# Minibinder design review: an archaeal transcobalamin-like domain

The target was the transcobalamin-like C-terminal domain-containing protein from a Thermoprotei archaeon.

Target sequence: MSKVDLWRLLAVIATCWAIATSSLAIHYYTVSSIHPAPSAELGKVVLIVDYGNGTFHLYNVTAHLPTTLFNLTLNVAEVHYQVYSGLGVFVTSINGVANNPVENKYWTWWYWDGEQWVEGPVGAGQFELKGGEVVCWYYSRFDPATWVSEKPSSKIISVGMASPQEGSAG

Starting binder: PSARLRNVLLTFLEELAEELKKSGKDSEKIRETIEALAEMAEEDDGELAIFFLKFVGEKYSDDKEIRRLFKELKKAIRAIRAEE

Predicted complex (target, then binder):
Amino acid sequence: MSKVDLWRLLAVIATCWAIATSSLAIHYYTVSSIHPAPSAELGKVVLIVDYGNGTFHLYNVTAHLPTTLFNLTLNVAEVHYQVYSGLGVFVTSINGVANNPVENKYWTWWYWDGEQWVEGPVGAGQFELKGGEVVCWYYSRFDPATWVSEKPSSKIISVGMASPQEGSAG
Amino acid sequence: PSARLRNVLLTFLEELAEELKKSGKDSEKIRETIEALAEMAEEDDGELAIFFLKFVGEKYSDDKEIRRLFKELKKAIRAIRAEE
Repeated sequence: MSKVDLWRLLAVIATCWAIATSSLAIHYYTVSSIHPAPSAELGKVVLIVDYGNGTFHLYNVTAHLPTTLFNLTLNVAEVHYQVYSGLGVFVTSINGVANNPVENKYWTWWYWDGEQWVEGPVGAGQFELKGGEVVCWYYSRFDPATWVSEKPSSKIISVGMASPQEGSAG
Repeated sequence: PSARLRNVLLTFLEELAEELKKSGKDSEKIRETIEALAEMAEEDDGELAIFFLKFVGEKYSDDKEIRRLFKELKKAIRAIRAEE
């Protein structure tokens, strides 16, 4: 093998090595950049637990966000729940008040859109809070004929936001 | 629950599962959801299962055939409740 042939072979090997190492470095760099570490900062959420009987608790919660509504609720209330694979977390009781299928009364959750309560579109274990939300757990009557859950009163917003404390609506 | 309501709920869940397969929306998570609903249908006269089916119907509200299945289910439940 001539000296020229040896140098050509070594150049080919070095080139293949450089390509392989660069490809591996690009792969690790790309994977690291795509999945940045999640960040959590302190933020505020207003969380209301409305028992549907004229009484409610209002919490001005400072927490590390983002978090789920379910996790936030666990920090301020006694919550019983079931986990259904495919449905997620189903809340069965808040502060000793349990769902009652005989009377069609269930814990539902709602968010304030600035004008009205809107029923939560996903389970509380799937709803991410980012800060500034106003949410309400409402012990709501469900009508199995219309499939409508009663929404909480808008008056709770006026009383709670003007004088944030535990209180009764009415 | 009454045998009639239970049969309506379980028949509906079978039809829903079949329609989800046809539409390409079948997944392990949705199959587990349907199994959980079948267990709920055995409890408290099926009231809990009806409550949960509201949210399942909303999740698939853009599917014409699934909307039809839910419309038929609501009609069947009303008919049973009117006789009871």

All structures and the effects of each sequence change were inferred from computer predictions rather than measured.

## Helix 3 and the target's aromatic surface

Step 1 introduced E47R+I50Y into the starting binder, the first template, and predicted binding weakened sharply. Binder E47 had rested on target P101, and I50 against target F142, P144 and W147. The variant could not be placed reliably; tyrosine may have crowded that site, though the charge reversal could also have mattered.

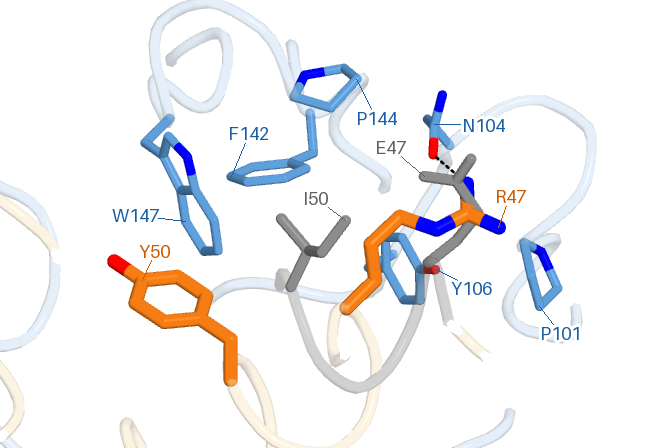
E47R+I50Y near target P101, F142 and W147, with old side chains gray, new ones orange and target residues blue. Throughout, dashed lines are the polar contacts of just the one model drawn; some don't hold up in repeat predictions, and the text doesn't count them.

When the binder carried I50V+F52Y+F55L in step 2, its predicted affinity fell steeply. The shorter V50 lost target P144, while Y52 added target Y84 and L55 reached target F90. Binder E47 and F51 also left target P101 and F90, respectively, so the new contacts apparently could not offset the disturbed packing.

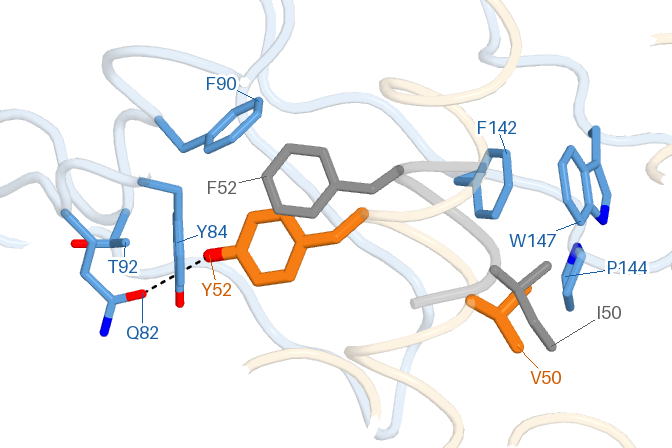
I50V+F52Y beside target Y84, F90, F142, P144 and W147.

With F52N+K54V in step 3, the modelled binder bound far less tightly. Binder F52 had touched target F90, while K54 had formed a salt bridge with target E119, hydrogen-bonded to S149 and lain along F142 and W147. No dependable pose emerged, and either loss could have been responsible.

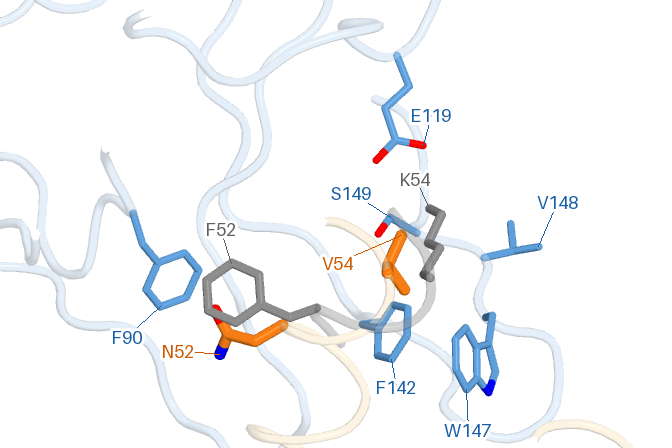
F52N+K54V beside target F90, E119, W147 and S149.

## Helix 2 and the target's Y84–L87 segment

The predicted effect of T33Q+A36Y+L73Y in step 4 was strongly negative. Binder T33 had hydrogen-bonded to the target's G86 backbone, A36 had met target Y84, and L73, on helix 4, target W147. All three replacements were larger, suggesting crowding, but the pose was too uncertain to confirm it.

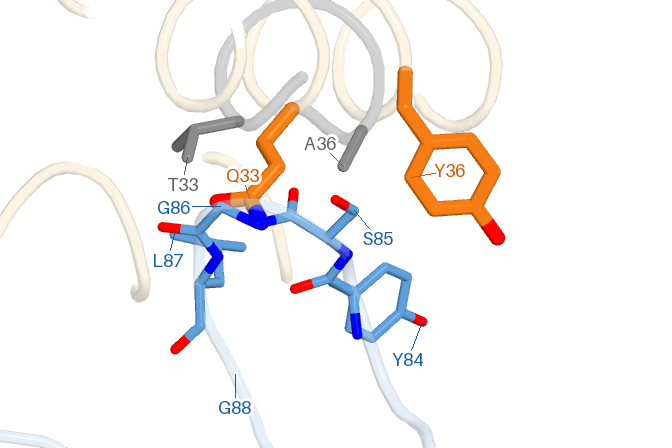
T33Q+A36Y overlaid on the template's pose, near target Y84, G86 and L87.

## The surface around target F142 and E119

Introducing F51K+K54L+I77V in step 5 greatly weakened predicted binding. Binder F51 had nestled among target F90, Y106, T108 and F142, whereas I77 had only grazed target W147. No reliable complex formed, plausibly because a charge entered an aromatic site while the salt bridge to target E119 was removed.

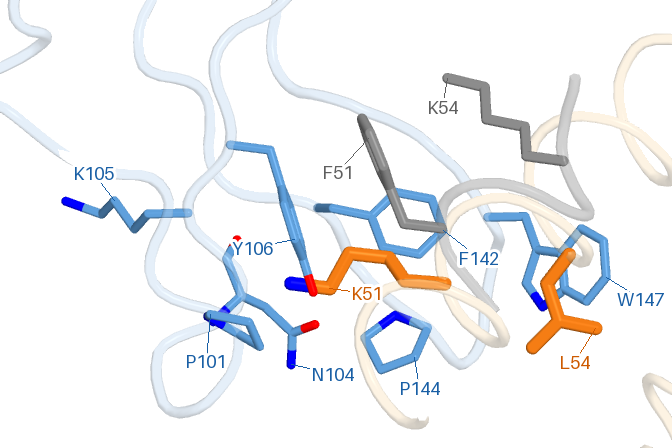
F51K+K54L overlaid on the template's pose, near target Y106, F142 and W147.

When the binder carried L53M+E58R in step 6, its predicted affinity rose, and this became the template. Binder E58 had sat near the likewise negative target E119; R58 formed a salt bridge with it and hydrogen-bonded to the target's G120 backbone. M53 kept leucine's contact with target W147. Turning repulsion into attraction was the likelier cause, although neither mutation was tested alone.

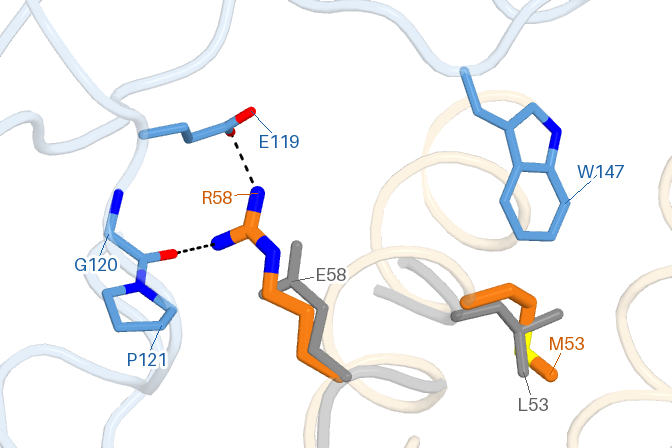
L53M+E58R near target E119, G120 and W147, with the old binder overlaid on the new pose.

With K29P+K54Y in step 7, the binder was predicted to bind much less tightly. Binder K29 had touched target S85, and K54 had bonded to target E119, S149 and the W147 backbone. The variant's placement was uncertain, but tyrosine could not have supplied lysine's positive charge.

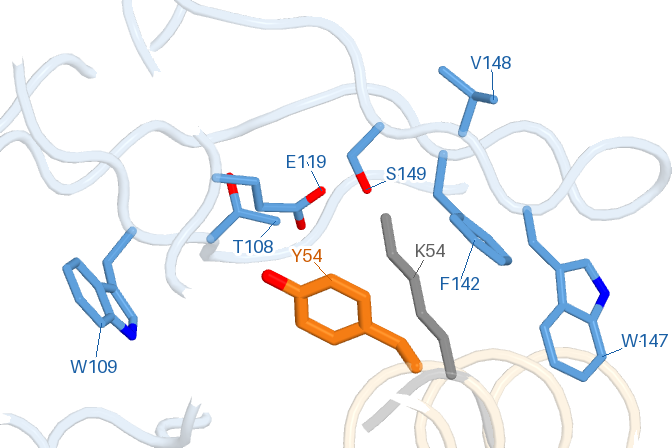
K54Y overlaid on the template's pose, near target E119, W147 and S149.

The computed effect of F52L+K54Y in step 8 was also strongly negative. Binder F52 had lain against target Y84, L87 and F90, and the variant had no trustworthy pose. Suspicion fell on K54Y, shared with the previous step.

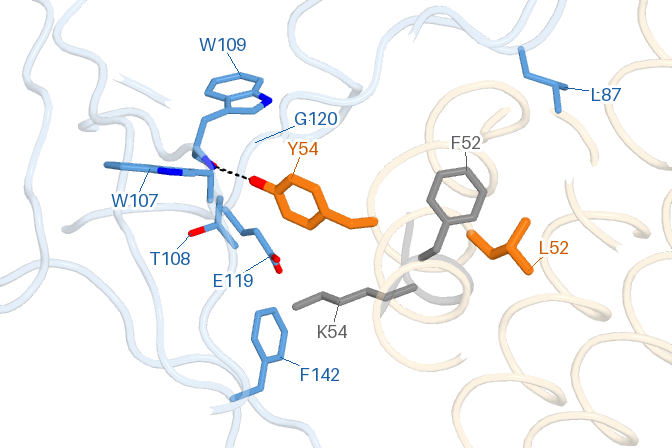
F52L+K54Y beside target L87, E119 and F142.

## The surface around target L87 and F90

Introducing K29P+F51Y+V56L in step 9 improved predicted binding, and all three entered the template. Binder P29 kept the contact with target S85 and gained backbone hydrogen bonds to S85 and G86. Y51 retained target F90, Y106 and F142 but lost T108, and L56 touched target L87 as valine had. Proline may have helped seat helix 2 against the target loop, but its contribution was not isolated.

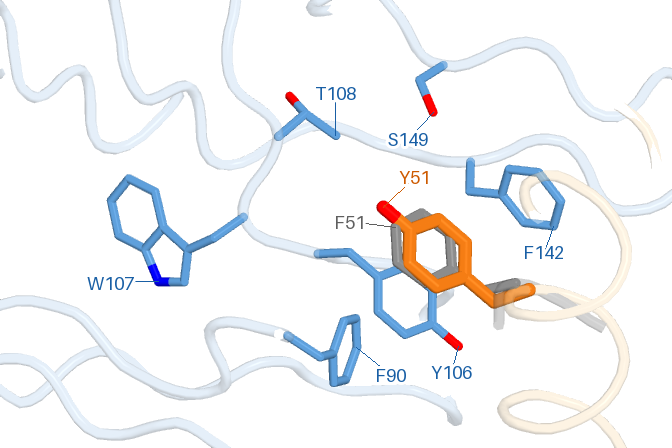
F51Y among target F90, Y106, T108 and F142.

When the binder carried F55W+L73F in step 10, its expected affinity dropped sharply. Binder F55 had leaned on target L87, whereas W55 only brushed L87, E119 and G120. F73 still met target W147, but binder I50 lost it, suggesting that the larger rings disturbed the fit.

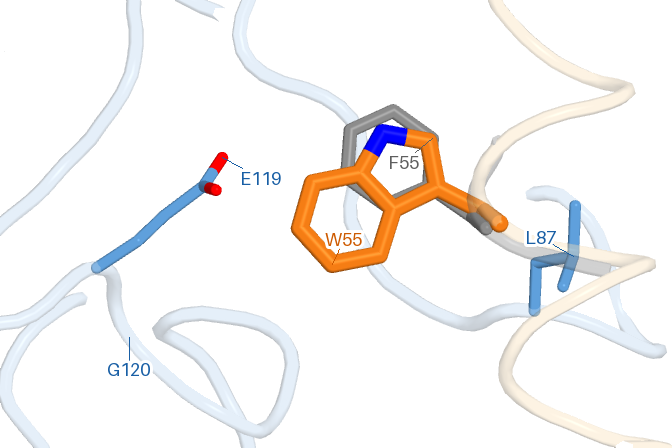
F55W beside target L87, E119 and G120.

With F52N+L56W in step 11, the modelled binder held the target far less tightly. N52 kept target F90 but gave up Y84 and L87, while W56 stayed on L87. Binder P29 and E32 lost their hydrogen bonds to the target loop. A small polar residue probably suited this hydrophobic patch poorly, though tryptophan's bulk may have contributed.

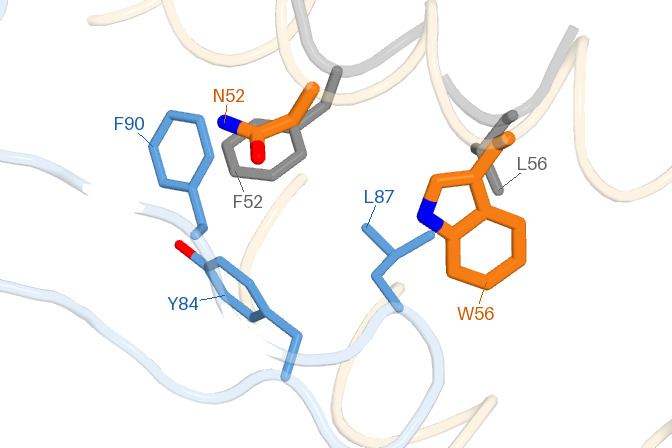
F52N+L56W beside target Y84, L87 and F90.

The predicted effect of Y51F+K54V in step 12 was heavily negative, leaving no reliable pose. Phenylalanine had already fitted against target F90, Y106 and F142 in earlier templates, so losing lysine's bonds to target E119 and S149 seemed the better explanation.

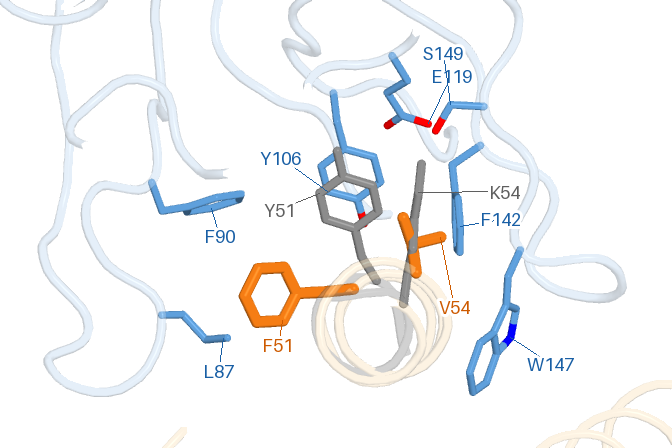
Y51F+K54V overlaid on the template's pose, near target F90, Y106, E119 and F142.

## The ends of helix 3 and the flanking target loops

Introducing E47K+K59E in step 13 left predicted binding about the same, and the template stood. K47 kept target P101 and added hydrogen bonds with V102 and Y106, while E59 lay closer against target L87 than lysine had. Binder P29 traded its hydrogen bonds for packing, so gains and losses may have cancelled.

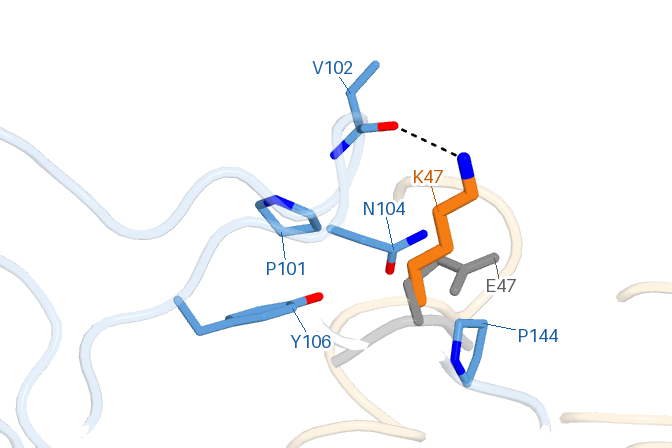
E47K beside target P101, V102 and Y106.

When the binder carried Y51L+K59N+K74L in step 14, its computed affinity fell steeply. Binder Y51 had occupied the target's aromatic cluster, K59 had skimmed target G86 and L87, and K74 had rested on target W147. Losing the ring was a plausible cause, but no dependable pose was available to check.

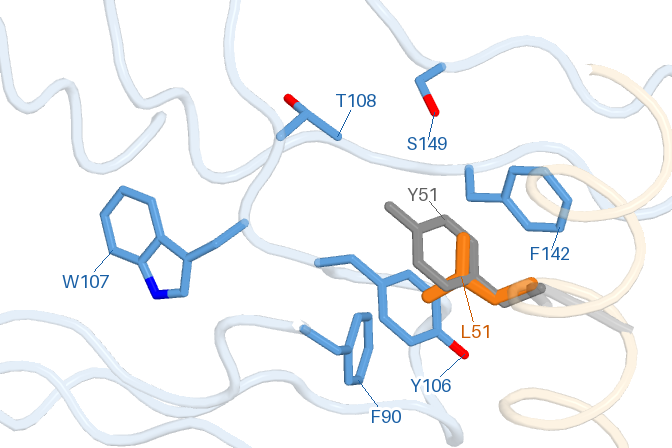
Y51L overlaid on the template's pose, near target F90, Y106 and F142.

With E47N+R81I in step 15, the binder was predicted to bind more tightly, and it became the template. Where E47 had simply touched target P101, N47 also hydrogen-bonded to its backbone, contacted target N104 and bonded through its own backbone to target Y106. On helix 4, I81 kept target P144 and added A145. A short amide and a nonpolar side chain each seemed suited to their neighbours, and either could have driven the gain.

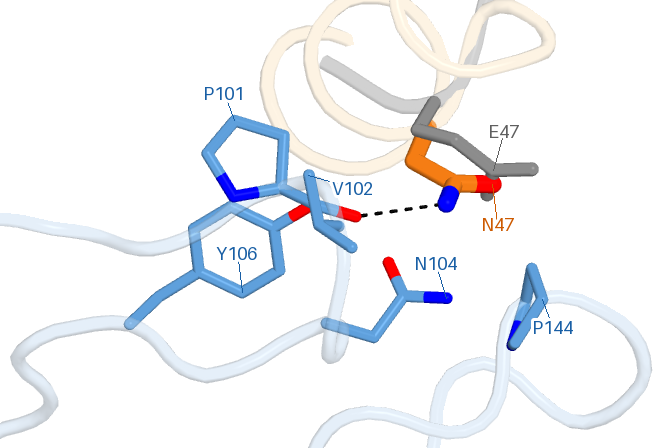
E47N beside target P101, N104 and Y106.

The predicted effect of M53I+K59H+S61K in step 16 was negative. I53 stayed on target W147, H59 exchanged a hydrogen bond with the target's G86 backbone for one with Q126, and K61 newly grazed target P121 and V122. The cost may have been indirect, since binder F55 lost target L87 and binder R58 lost its salt bridge.

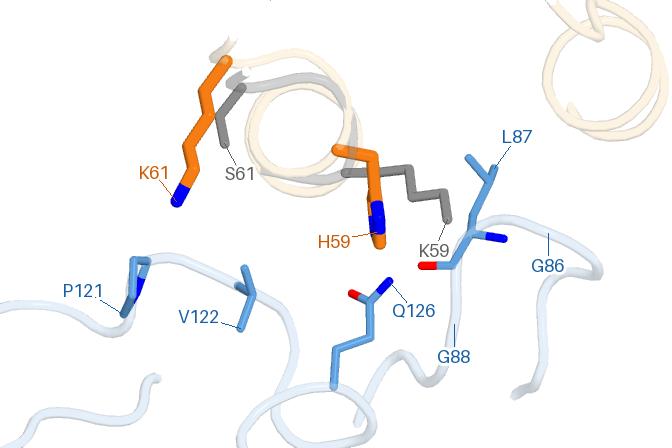
K59H+S61K beside target G86, P121, V122 and Q126.

Introducing E19Q+F52L in step 17 left expected binding essentially unchanged, and the template was kept. Binder position 19 made no lasting target contact before or after, and L52 preserved phenylalanine's contacts with target Y84 and F90. That tolerance further implicated K54Y in step 8.

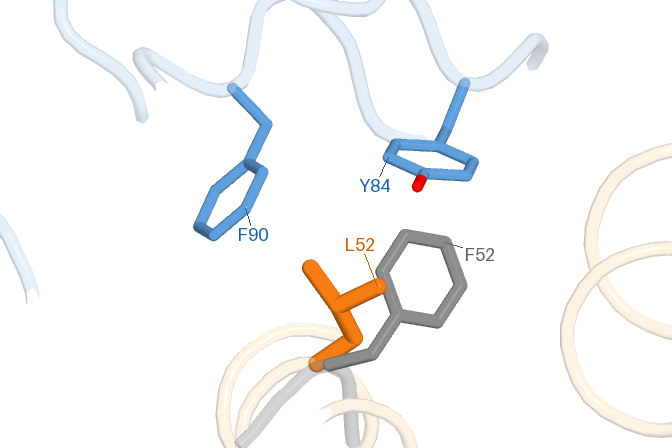
F52L beside target Y84 and F90.

## The whole interface

The best design came from step 15. It carried K29P+E47N+F51Y+L53M+V56L+E58R+R81I, had a confidently modelled interface, and was predicted to bind far better than the start.

Final binder: PSARLRNVLLTFLEELAEELKKSGKDSEPIRETIEALAEMAEEDDGNLAIYFMKFLGRKYSDDKEIRRLFKELKKAIRAIIAEE

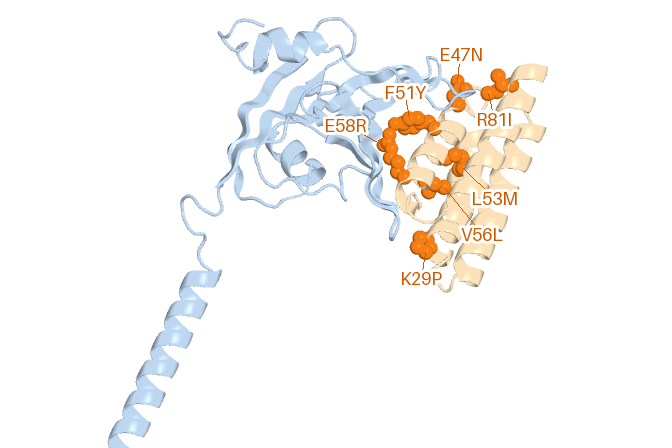
The final complex, with the target pale blue, the binder pale orange and side chains that differ from the start as orange spheres.

The predictions favored a largely hydrophobic helix 3 with two positive residues, K54 and R58, facing target E119. They supported isoleucine at binder position 50, phenylalanine or tyrosine at 51, and phenylalanine or leucine at 52. Binder F55 and L56 covered target L87, while binder M53, F70, L73 and K74 surrounded target W147. At the rim, the favored design placed P29, N47 and I81 against target loops.

The predictions argued most consistently against replacing binder K54, as every such variant lost a reliable pose. They also disfavored designs with a nonaromatic residue at 51, asparagine at 52, tyrosine or valine at 50, or added bulk at 33, 36, 55 or 73. Because every step combined mutations, these preferences for single positions remained inferences.